The target is the RNA polymerase sigma factor 70 region 4 type 2 domain-containing protein from Lacunisphaera limnophila, or possibly one domain of it.

Target sequence: MLESNDWPKLLADHLPRMPENTRKMMQMLHEQGLKIDKIASAFGLTESKVEAFLSAAHLDIYADFMRLPKTSK

Starting minibinder sequence: MSEKEKLRKILESLLKILEELEKKVDEENKEEVKALKMVATDIISDLDNNPDVDLTPFRFIAIYIANEIEEIIKEL

Computed backbone of the complex, before any changes:
């Protein structure tokens, strides 16, 4: 079960292992408090593409925490 | 309605769709559907038992699950 203070630790542990662009997007979201539209503008991407990167990154962290089989593909 | 309760209802809806998809997909996709069901179920439990949990990660994971459901439906 994820407790309220577990997420910052999980995020910090996973950030260095993320691909560079995904890591920067996660930092803009969680450390700088930027919204998807600002992140998309910064990378020259659509909001949908940024959303896909962020959703996959959050699942990777959560699935690893839960020790679930990865749903990659 | 609170943001937590809205998210919980979204996840319950996704879980119901996943339950129906599990009946229709091939064996490879069954494993993916089961994994997504486990994630959705665990998030609902976390929402119910942790009043201060950060909703942002769960919102993004719900988006992931919804997108995967859409992709699986395209293959039917």
């Amino acid at each position: 079960m994820l407790e309220s203070n577990d997420w910052p630790k999980l995020l910090a542990d996973h950030l260095p292992r993320m691909p560079e662009n995904t890591r920067k997007m996660m930092q803009m979201l969680h450390e700088q408090g930027l919204k998807i539209d600002k992140i998309a503008s910064a990378f020259g991407l659509t909001e949908s593409k940024v959303e896909a990167f962020l959703s996959a990154a959050h699942l990777d962290i959560y699935a690893d925490f839960m020790r679930l089989p990865k749903t990659s593909k | 309605m609170s943001e937590k309760e809205k998210l919980r209802k979204i996840l319950e809806s996704l879980l119901k769709i996943l339950e129906e998809l599990e009946k229709k997909v091939d064996e490879e996709n069954k494993e993916e559907v089961k994994a997504l069901k486990m994630v959705a179920t665990d998030i609902i439990s976390d929402l119910d038992n942790n009043p201060d949990v950060d909703l942002t990660p769960f919102r993004f994971i719900a988006i992931y699950i919804a997108n995967e459901i859409e992709e699986i439906i395209k293959e039917l």

All structures and outcomes described here are predictions from a model, and none has been tested in an experiment.

## N49F and Y64F

What happens when the binder takes two phenylalanines, N49F in helix 2 and Y64F in helix 3?

Result: The variant ranks lower than the starting design, which remains the parent sequence. Asn49 rests against target Met1, whereas Phe49 only grazes it. Phe64 keeps the tyrosine's contacts with target Ser55, Ala56 and Leu59. Either the looser contact or the missing hydroxyl could be responsible.

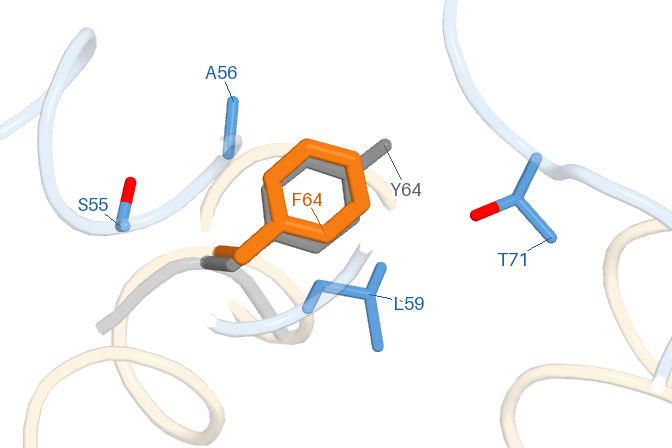
Y64F beside target Ser55, Ala56 and Leu59, with the old side chain gray, the new one orange and the target residues blue. Only one of the repeated predictions is pictured each time, with dashes for its possible hydrogen bonds; the description keeps to bonds found in a majority of the models.

## P57E and I63V

How does binder helix 3 respond to P57E and I63V?

Result: The pair is predicted to be highly deleterious. In the parent sequence, Pro57 sits against target Trp7 and His58, and Ile63 against target Glu51. The variant cannot be placed reliably on the target. A charge may be costly beside those rings, though the shorter valine could also contribute.

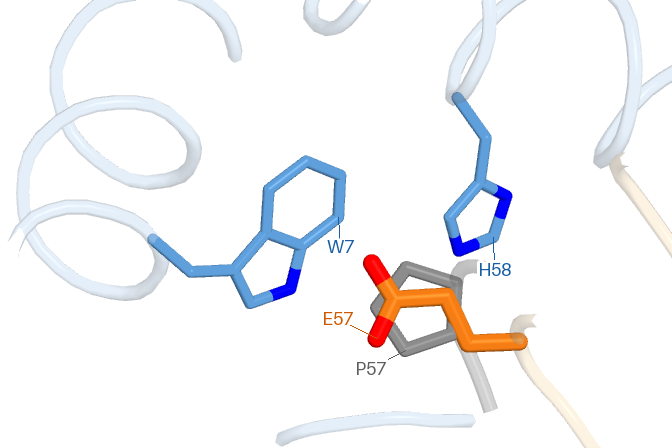
P57E with target Trp7 and His58.

## D42E and I61V

What if D42E lengthens a side chain in helix 2 while I61V shortens one in helix 3?

Result: The change is predicted to be neutral, and the parent sequence stays. Glu42 still meets target Tyr62 and Met66, and the binder backbone at positions 42 and 43 gains hydrogen bonds to Tyr62. Val61 keeps target His58 and Leu59 but no longer reaches Tyr62. A gain and a loss may be cancelling.

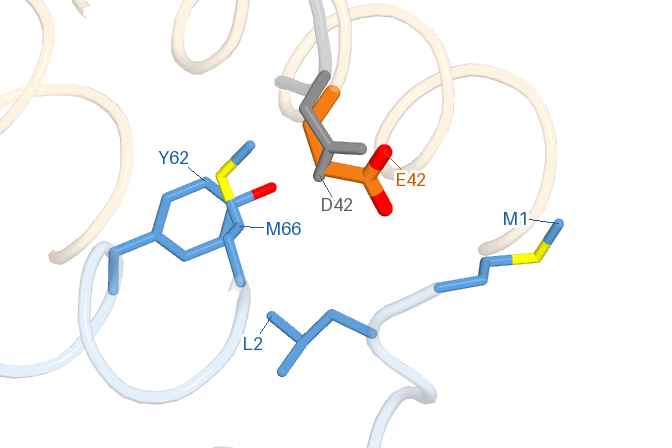
D42E with target Met1, Leu2, Tyr62 and Met66.

## P57L and Y64W

What comes of enlarging two helix 3 residues with P57L and Y64W?

Result: This variant ranks far lower. The original residues lie directly on the target, Pro57 at its Trp7 and His58, and Tyr64 at its Ser55, Ala56 and Leu59. No dependable binding arrangement emerges for their replacements, so crowding at either site is only a guess.

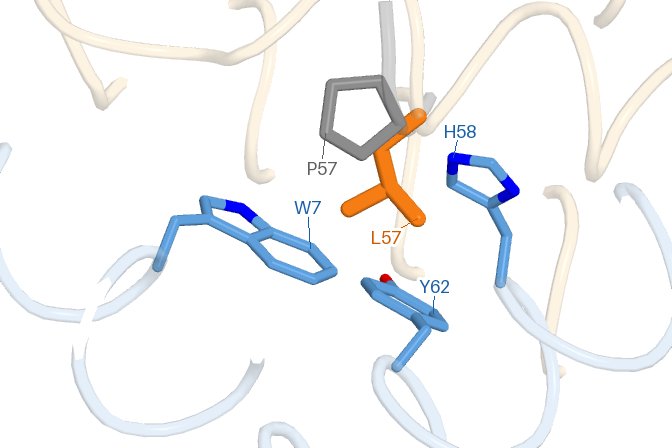
P57L with target Trp7, His58 and Tyr62.

## D54Q and Y64H

How does the loop mutation D54Q fare alongside Y64H in helix 3?

Result: Together they are predicted to diminish binding. Asp54 only brushes target Trp7, while Gln54 forms a hydrogen bond to the backbone of target Ser4. Binder Val39 also picks up target Met66, and His64 keeps the tyrosine's partners. These contacts do not explain the decline, although the smaller, more polar histidine may suit target Ala56 and Leu59 less well.

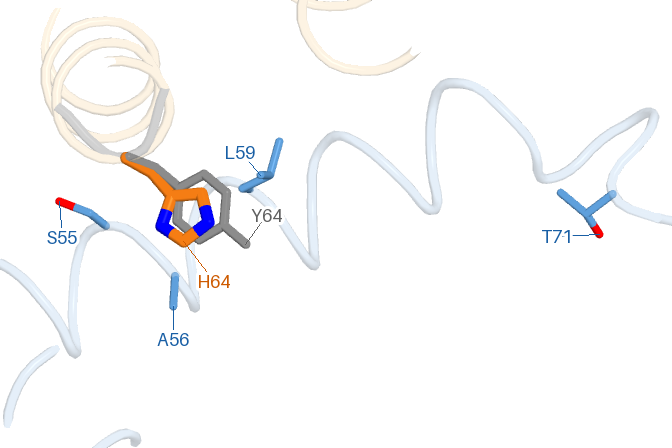
Y64H with target Ser55, Ala56 and Leu59.

## D46F and V53P

What follows from D46F in helix 2 and V53P in the loop after it?

Result: The combination is computed to be very unfavorable. In the parent sequence, Asp46 touches target Met1 and hydrogen bonds to target Tyr62, while Val53 skims target Leu2 and Ser4. The variant gives no trustworthy complex. A phenylalanine side chain cannot make that hydrogen bond, and proline restricts the loop, so either could be at fault.

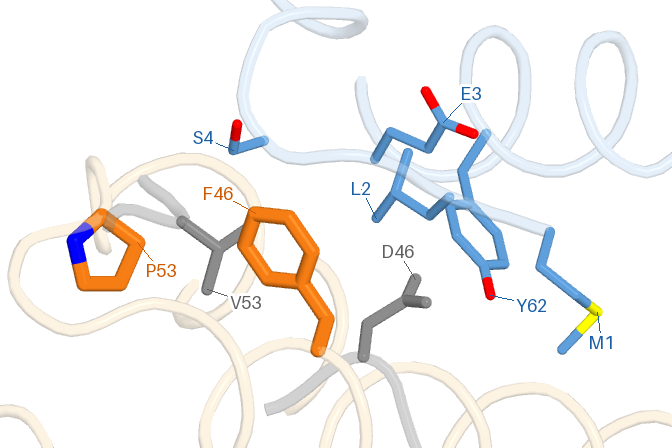
D46F and V53P with target Met1, Leu2, Ser4 and Tyr62.

## D52Y and I61F

What do two new aromatic rings do, D52Y in the loop and I61F in helix 3?

Result: They are predicted to be very harmful. Asp52 hardly reaches target Ser4, but Ile61 is nestled among target His58, Leu59 and Tyr62. After the mutations, the binder's placement is uncertain. Since valine at 61 is tolerated in an earlier variant, one reading is that this site accepts a smaller residue more readily than a rigid ring. D52Y may share the blame.

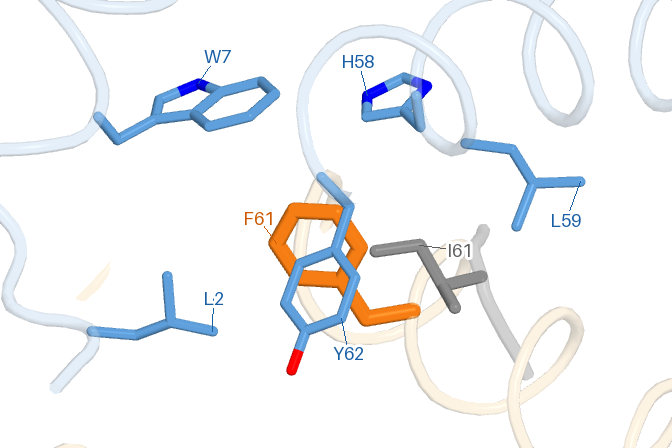
I61F with target Trp7, His58, Leu59 and Tyr62.

## M38V and D52Q

Where does a variant with M38V in helix 2 and D52Q in the loop stand?

Result: It ranks lower than the parent sequence. Position 38 trades a faint contact with target Met66 for packing against target Leu68, and Gln52, like the aspartate, only brushes target Ser4. Farther away, binder Ile63 loses target Glu51. The new packing apparently does not cover the cost of the pair.

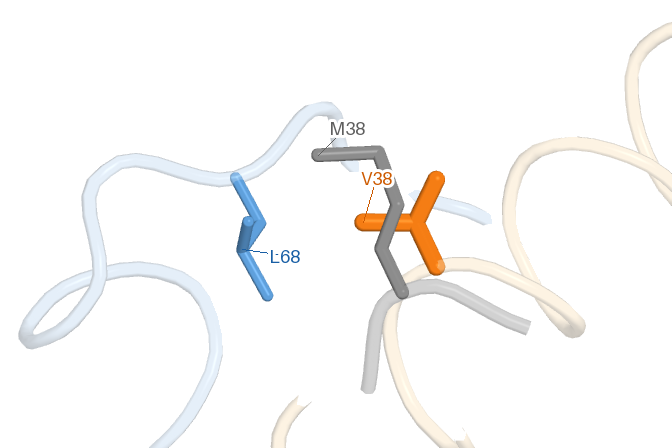
M38V with target Leu68.

## N50D and F60L

What is the effect of N50D in the loop together with F60L in helix 3?

Result: The pair is computed to be unfavorable. Phe60 spans target Leu29, Ile36, Leu54, Ser55 and His58, while the smaller Leu60 falls short of Leu29 and Ile36. Asn50 touches target Met1 and hydrogen bonds to the backbone of target Leu2; Asp50 bonds to the backbone of target Ser4 instead. An underfilled hydrophobic patch is a plausible cause, as is the shifted loop contact.

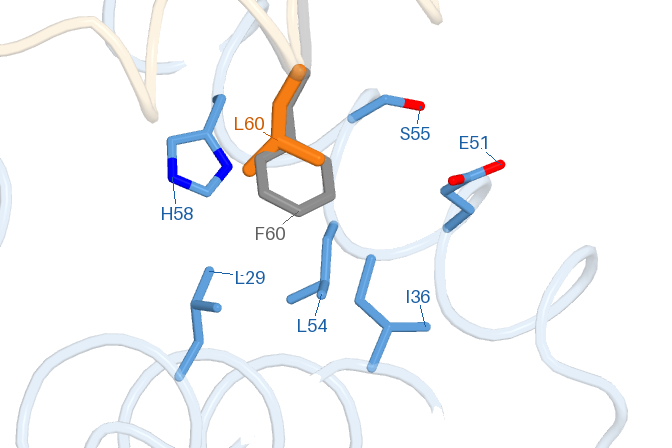
F60L with target Leu29, Ile36, Leu54, Ser55 and His58.

## D52M

What does the loop mutation D52M do by itself?

Result: It is predicted to be deleterious. Both side chains merely graze target Ser4, but binder Ile63 again parts from target Glu51. The local contacts offer no explanation. Because every replacement of Asp52 accompanies a decline, its carboxylate may help shape the loop and thereby position helix 3.

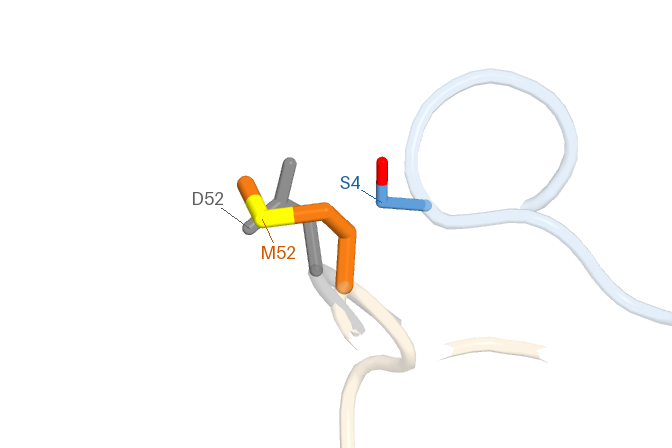
D52M with target Ser4.

## E32D and F60A

How does the binder fare with E32D in helix 2 and F60A in helix 3?

Result: Binding is predicted to diminish sharply. Glu32 has no lasting contact with the target, whereas Phe60 covers the patch around target Leu29, Ile36 and Leu54. The variant finds no convincing position. Loss of the ring is the likelier cause, consistent with the milder decline of the leucine variant, though neither isolates position 60.

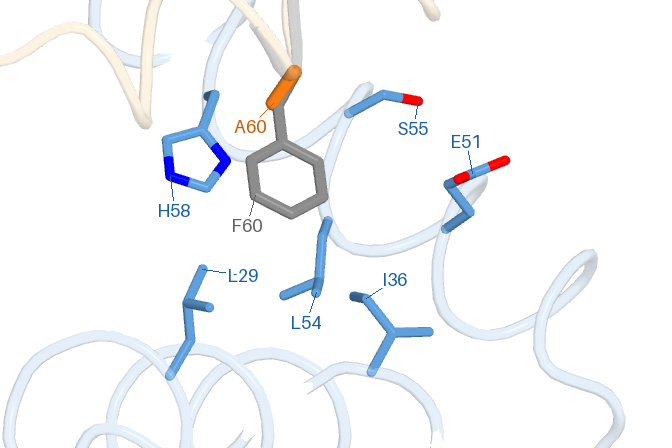
F60A, with the variant laid onto the parent's pose, beside target Leu29, Ile36, Leu54 and His58.

## V39W and P57M

What happens with two larger hydrophobic residues, V39W in helix 2 and P57M in helix 3?

Result: The variant ranks lower. Val39 lies against target Leu59 and Tyr62. Trp39 keeps Leu59, leaves Tyr62 and reaches target Leu68 and Pro69, hydrogen bonding to the latter's backbone. Met57 adds target Leu2 and Tyr62 to the proline's partners, while binder Asp42 loses target Met66. More contacts need not mean a better fit, and the added bulk may disturb how the helices sit.

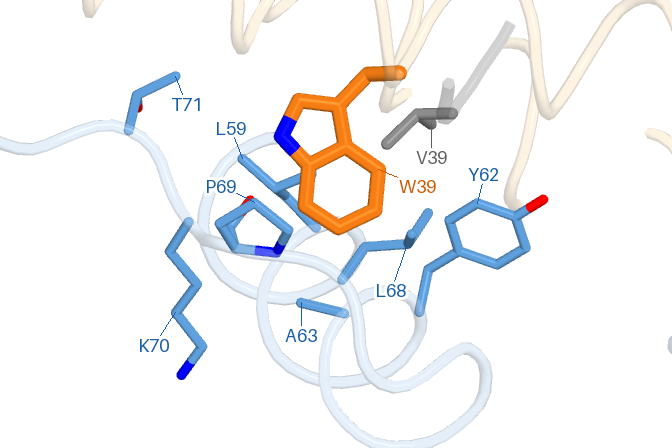
V39W with target Leu59, Tyr62, Leu68 and Pro69.

## D42G

What if D42G removes a side chain from helix 2?

Result: The mutation is predicted to be highly beneficial, and this variant becomes the parent sequence. Asp42 leans on target Tyr62 and Met66. Gly42 gives up that packing, but its backbone and that of binder Ile43 now hydrogen bond to Tyr62. The neutral Glu42 variant has these bonds too, so they may not be the whole explanation. Glycine probably also helps by making room for the ring and removing a charge from a largely nonpolar spot.

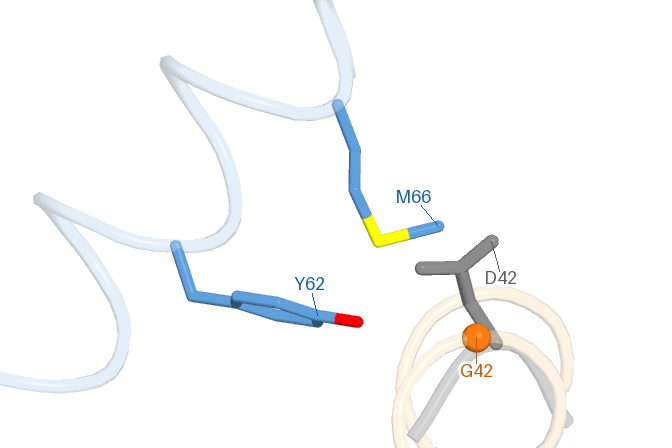
D42G with target Tyr62 and Met66.

## V53I and F58Y

With Gly42 in place, what comes of V53I in the loop and F58Y in helix 3?

Result: The pair is predicted to boost binding, and both mutations join the parent sequence. Val53 only skims target Leu2, whereas Ile53 rests on target Asn5. Phe58 contacts target Leu2 and Tyr62; Tyr58 keeps Tyr62 and trades Leu2 for packing and a hydrogen bond with target Trp7. Binder Ile61 also gains Trp7. Closer engagement of that tryptophan may explain the gain, though Ile53 could contribute.

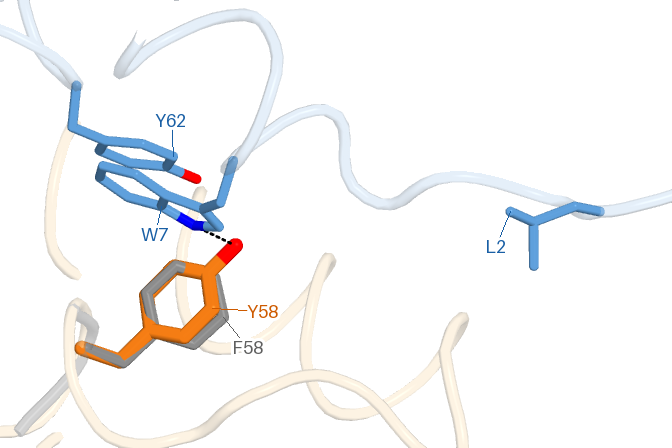
F58Y with target Leu2, Trp7 and Tyr62.

## I53R and Y58W

How do the same two positions respond to I53R and Y58W?

Result: This combination is computed to be strongly unfavorable. Ile53's packing against target Asn5 gives way to glancing arginine contacts with target Ser4, Asn5 and Asp6. Trp58 retains target Tyr62 but loses target Trp7, as does binder Ile61. The hydrogen bonds from binder Gly42 and Asp46 to Tyr62 also vanish, suggesting that the bulkier residues unsettle the center of the interface.

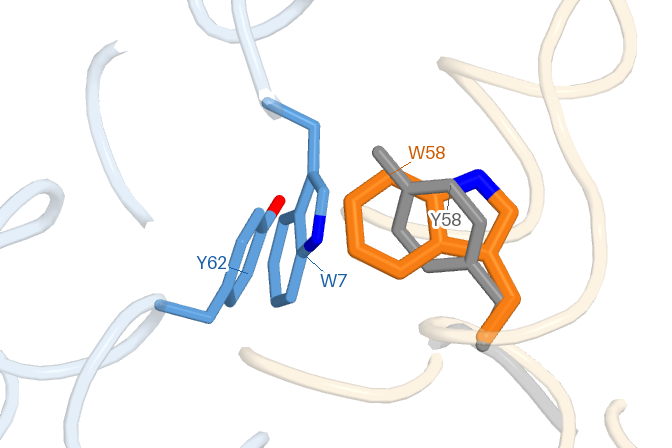
Y58W with target Trp7 and Tyr62.

## Y58H and Y64H

What happens when two helix 3 tyrosines become histidines, Y58H and Y64H?

Result: The exchange is predicted to be very harmful. His58 of the binder still touches target Trp7 but lacks the tyrosine's hydrogen bond to it and its packing against target Tyr62, perhaps because it is shorter. His64 keeps target Ser55, Ala56 and Leu59, yet it appears in an earlier unfavorable variant too, so both mutations may matter.

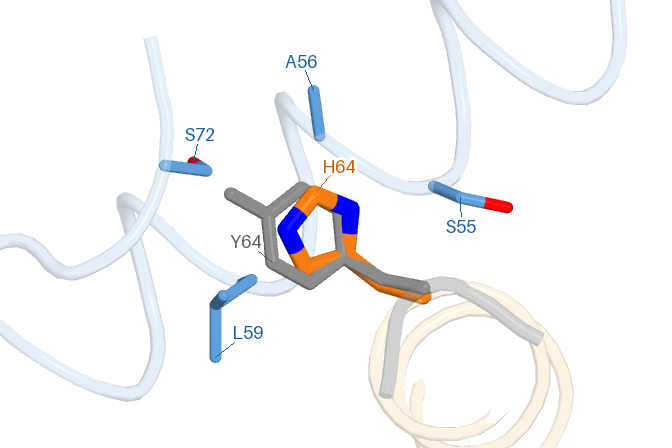
Y64H with target Ser55, Ala56, Leu59 and Ser72.

## A35M and M38Q

What do A35M and M38Q do, one turn apart in helix 2?

Result: They are predicted to be helpful, and both are carried forward. Ala35 scarcely reaches target Leu68, while the longer Met35 settles against it. Gln38 maintains the contact that Met38 makes with the same leucine. Added hydrophobic packing is a reasonable explanation, although the two effects cannot be separated.

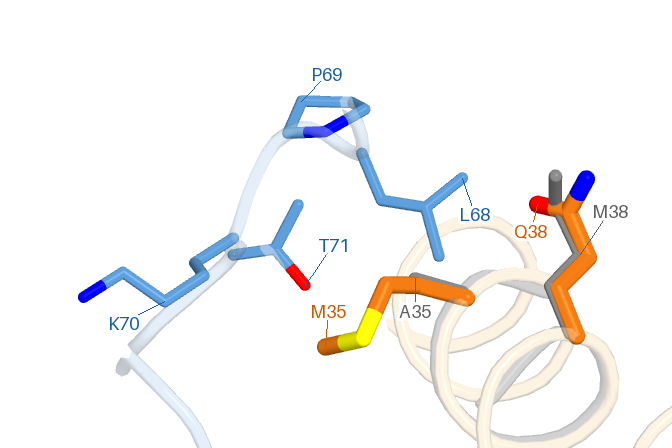
A35M and M38Q with target Leu68, Pro69, Lys70 and Thr71.

## What the predictions favor

The best design combines A35M, M38Q, D42G, V53I and F58Y, and it ranks far higher than the start, with a confidently predicted interface.

Final minibinder sequence: MSEKEKLRKILESLLKILEELEKKVDEENKEEVKMLKQVATGIISDLDNNPDIDLTPYRFIAIYIANEIEEIIKEL

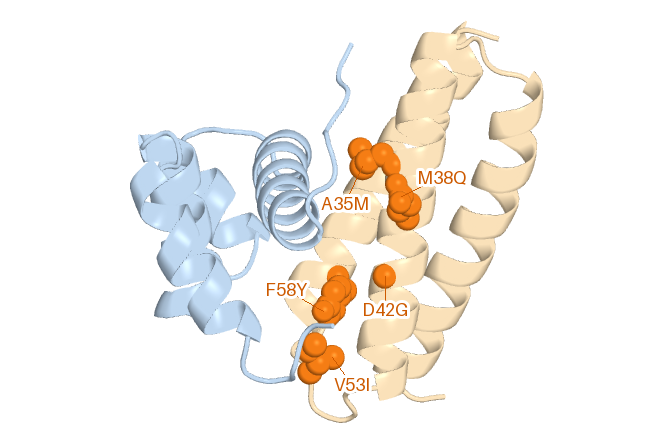
The whole final complex, with the target pale blue, the binder pale orange and the side chains that differ from the start as orange spheres.

In binder helix 3, the predictions favor closely fitted aromatic and aliphatic residues. Phe60 reaches the hydrophobic patch of target Leu29, Ile36 and Leu54, and Ile61 fits among target Trp7, His58, Leu59 and Tyr62. Tyr58 offers target Trp7 both a ring and a hydrogen bond, next to a compact Pro57. Tyr64 covers target Ser55, Ala56 and Leu59, and Ile63 meets target Glu51.

In helix 2, they favor room for target Tyr62: no side chain at 42, a modest valine at 39 and a hydrogen-bonding aspartate at 46. Long side chains at 35 and 38 reach target Leu68. In the loop, Asn50 bonds to the target's N-terminal backbone, Ile53 packs nearby, and Asp52 is worth keeping despite its faint contact.

The predictions disfavor variants that shrink Phe60, replace Pro57 or Tyr64, put histidine or tryptophan at 58, or bring large rings to 39, 46 or 61, though these lessons rest on paired mutations.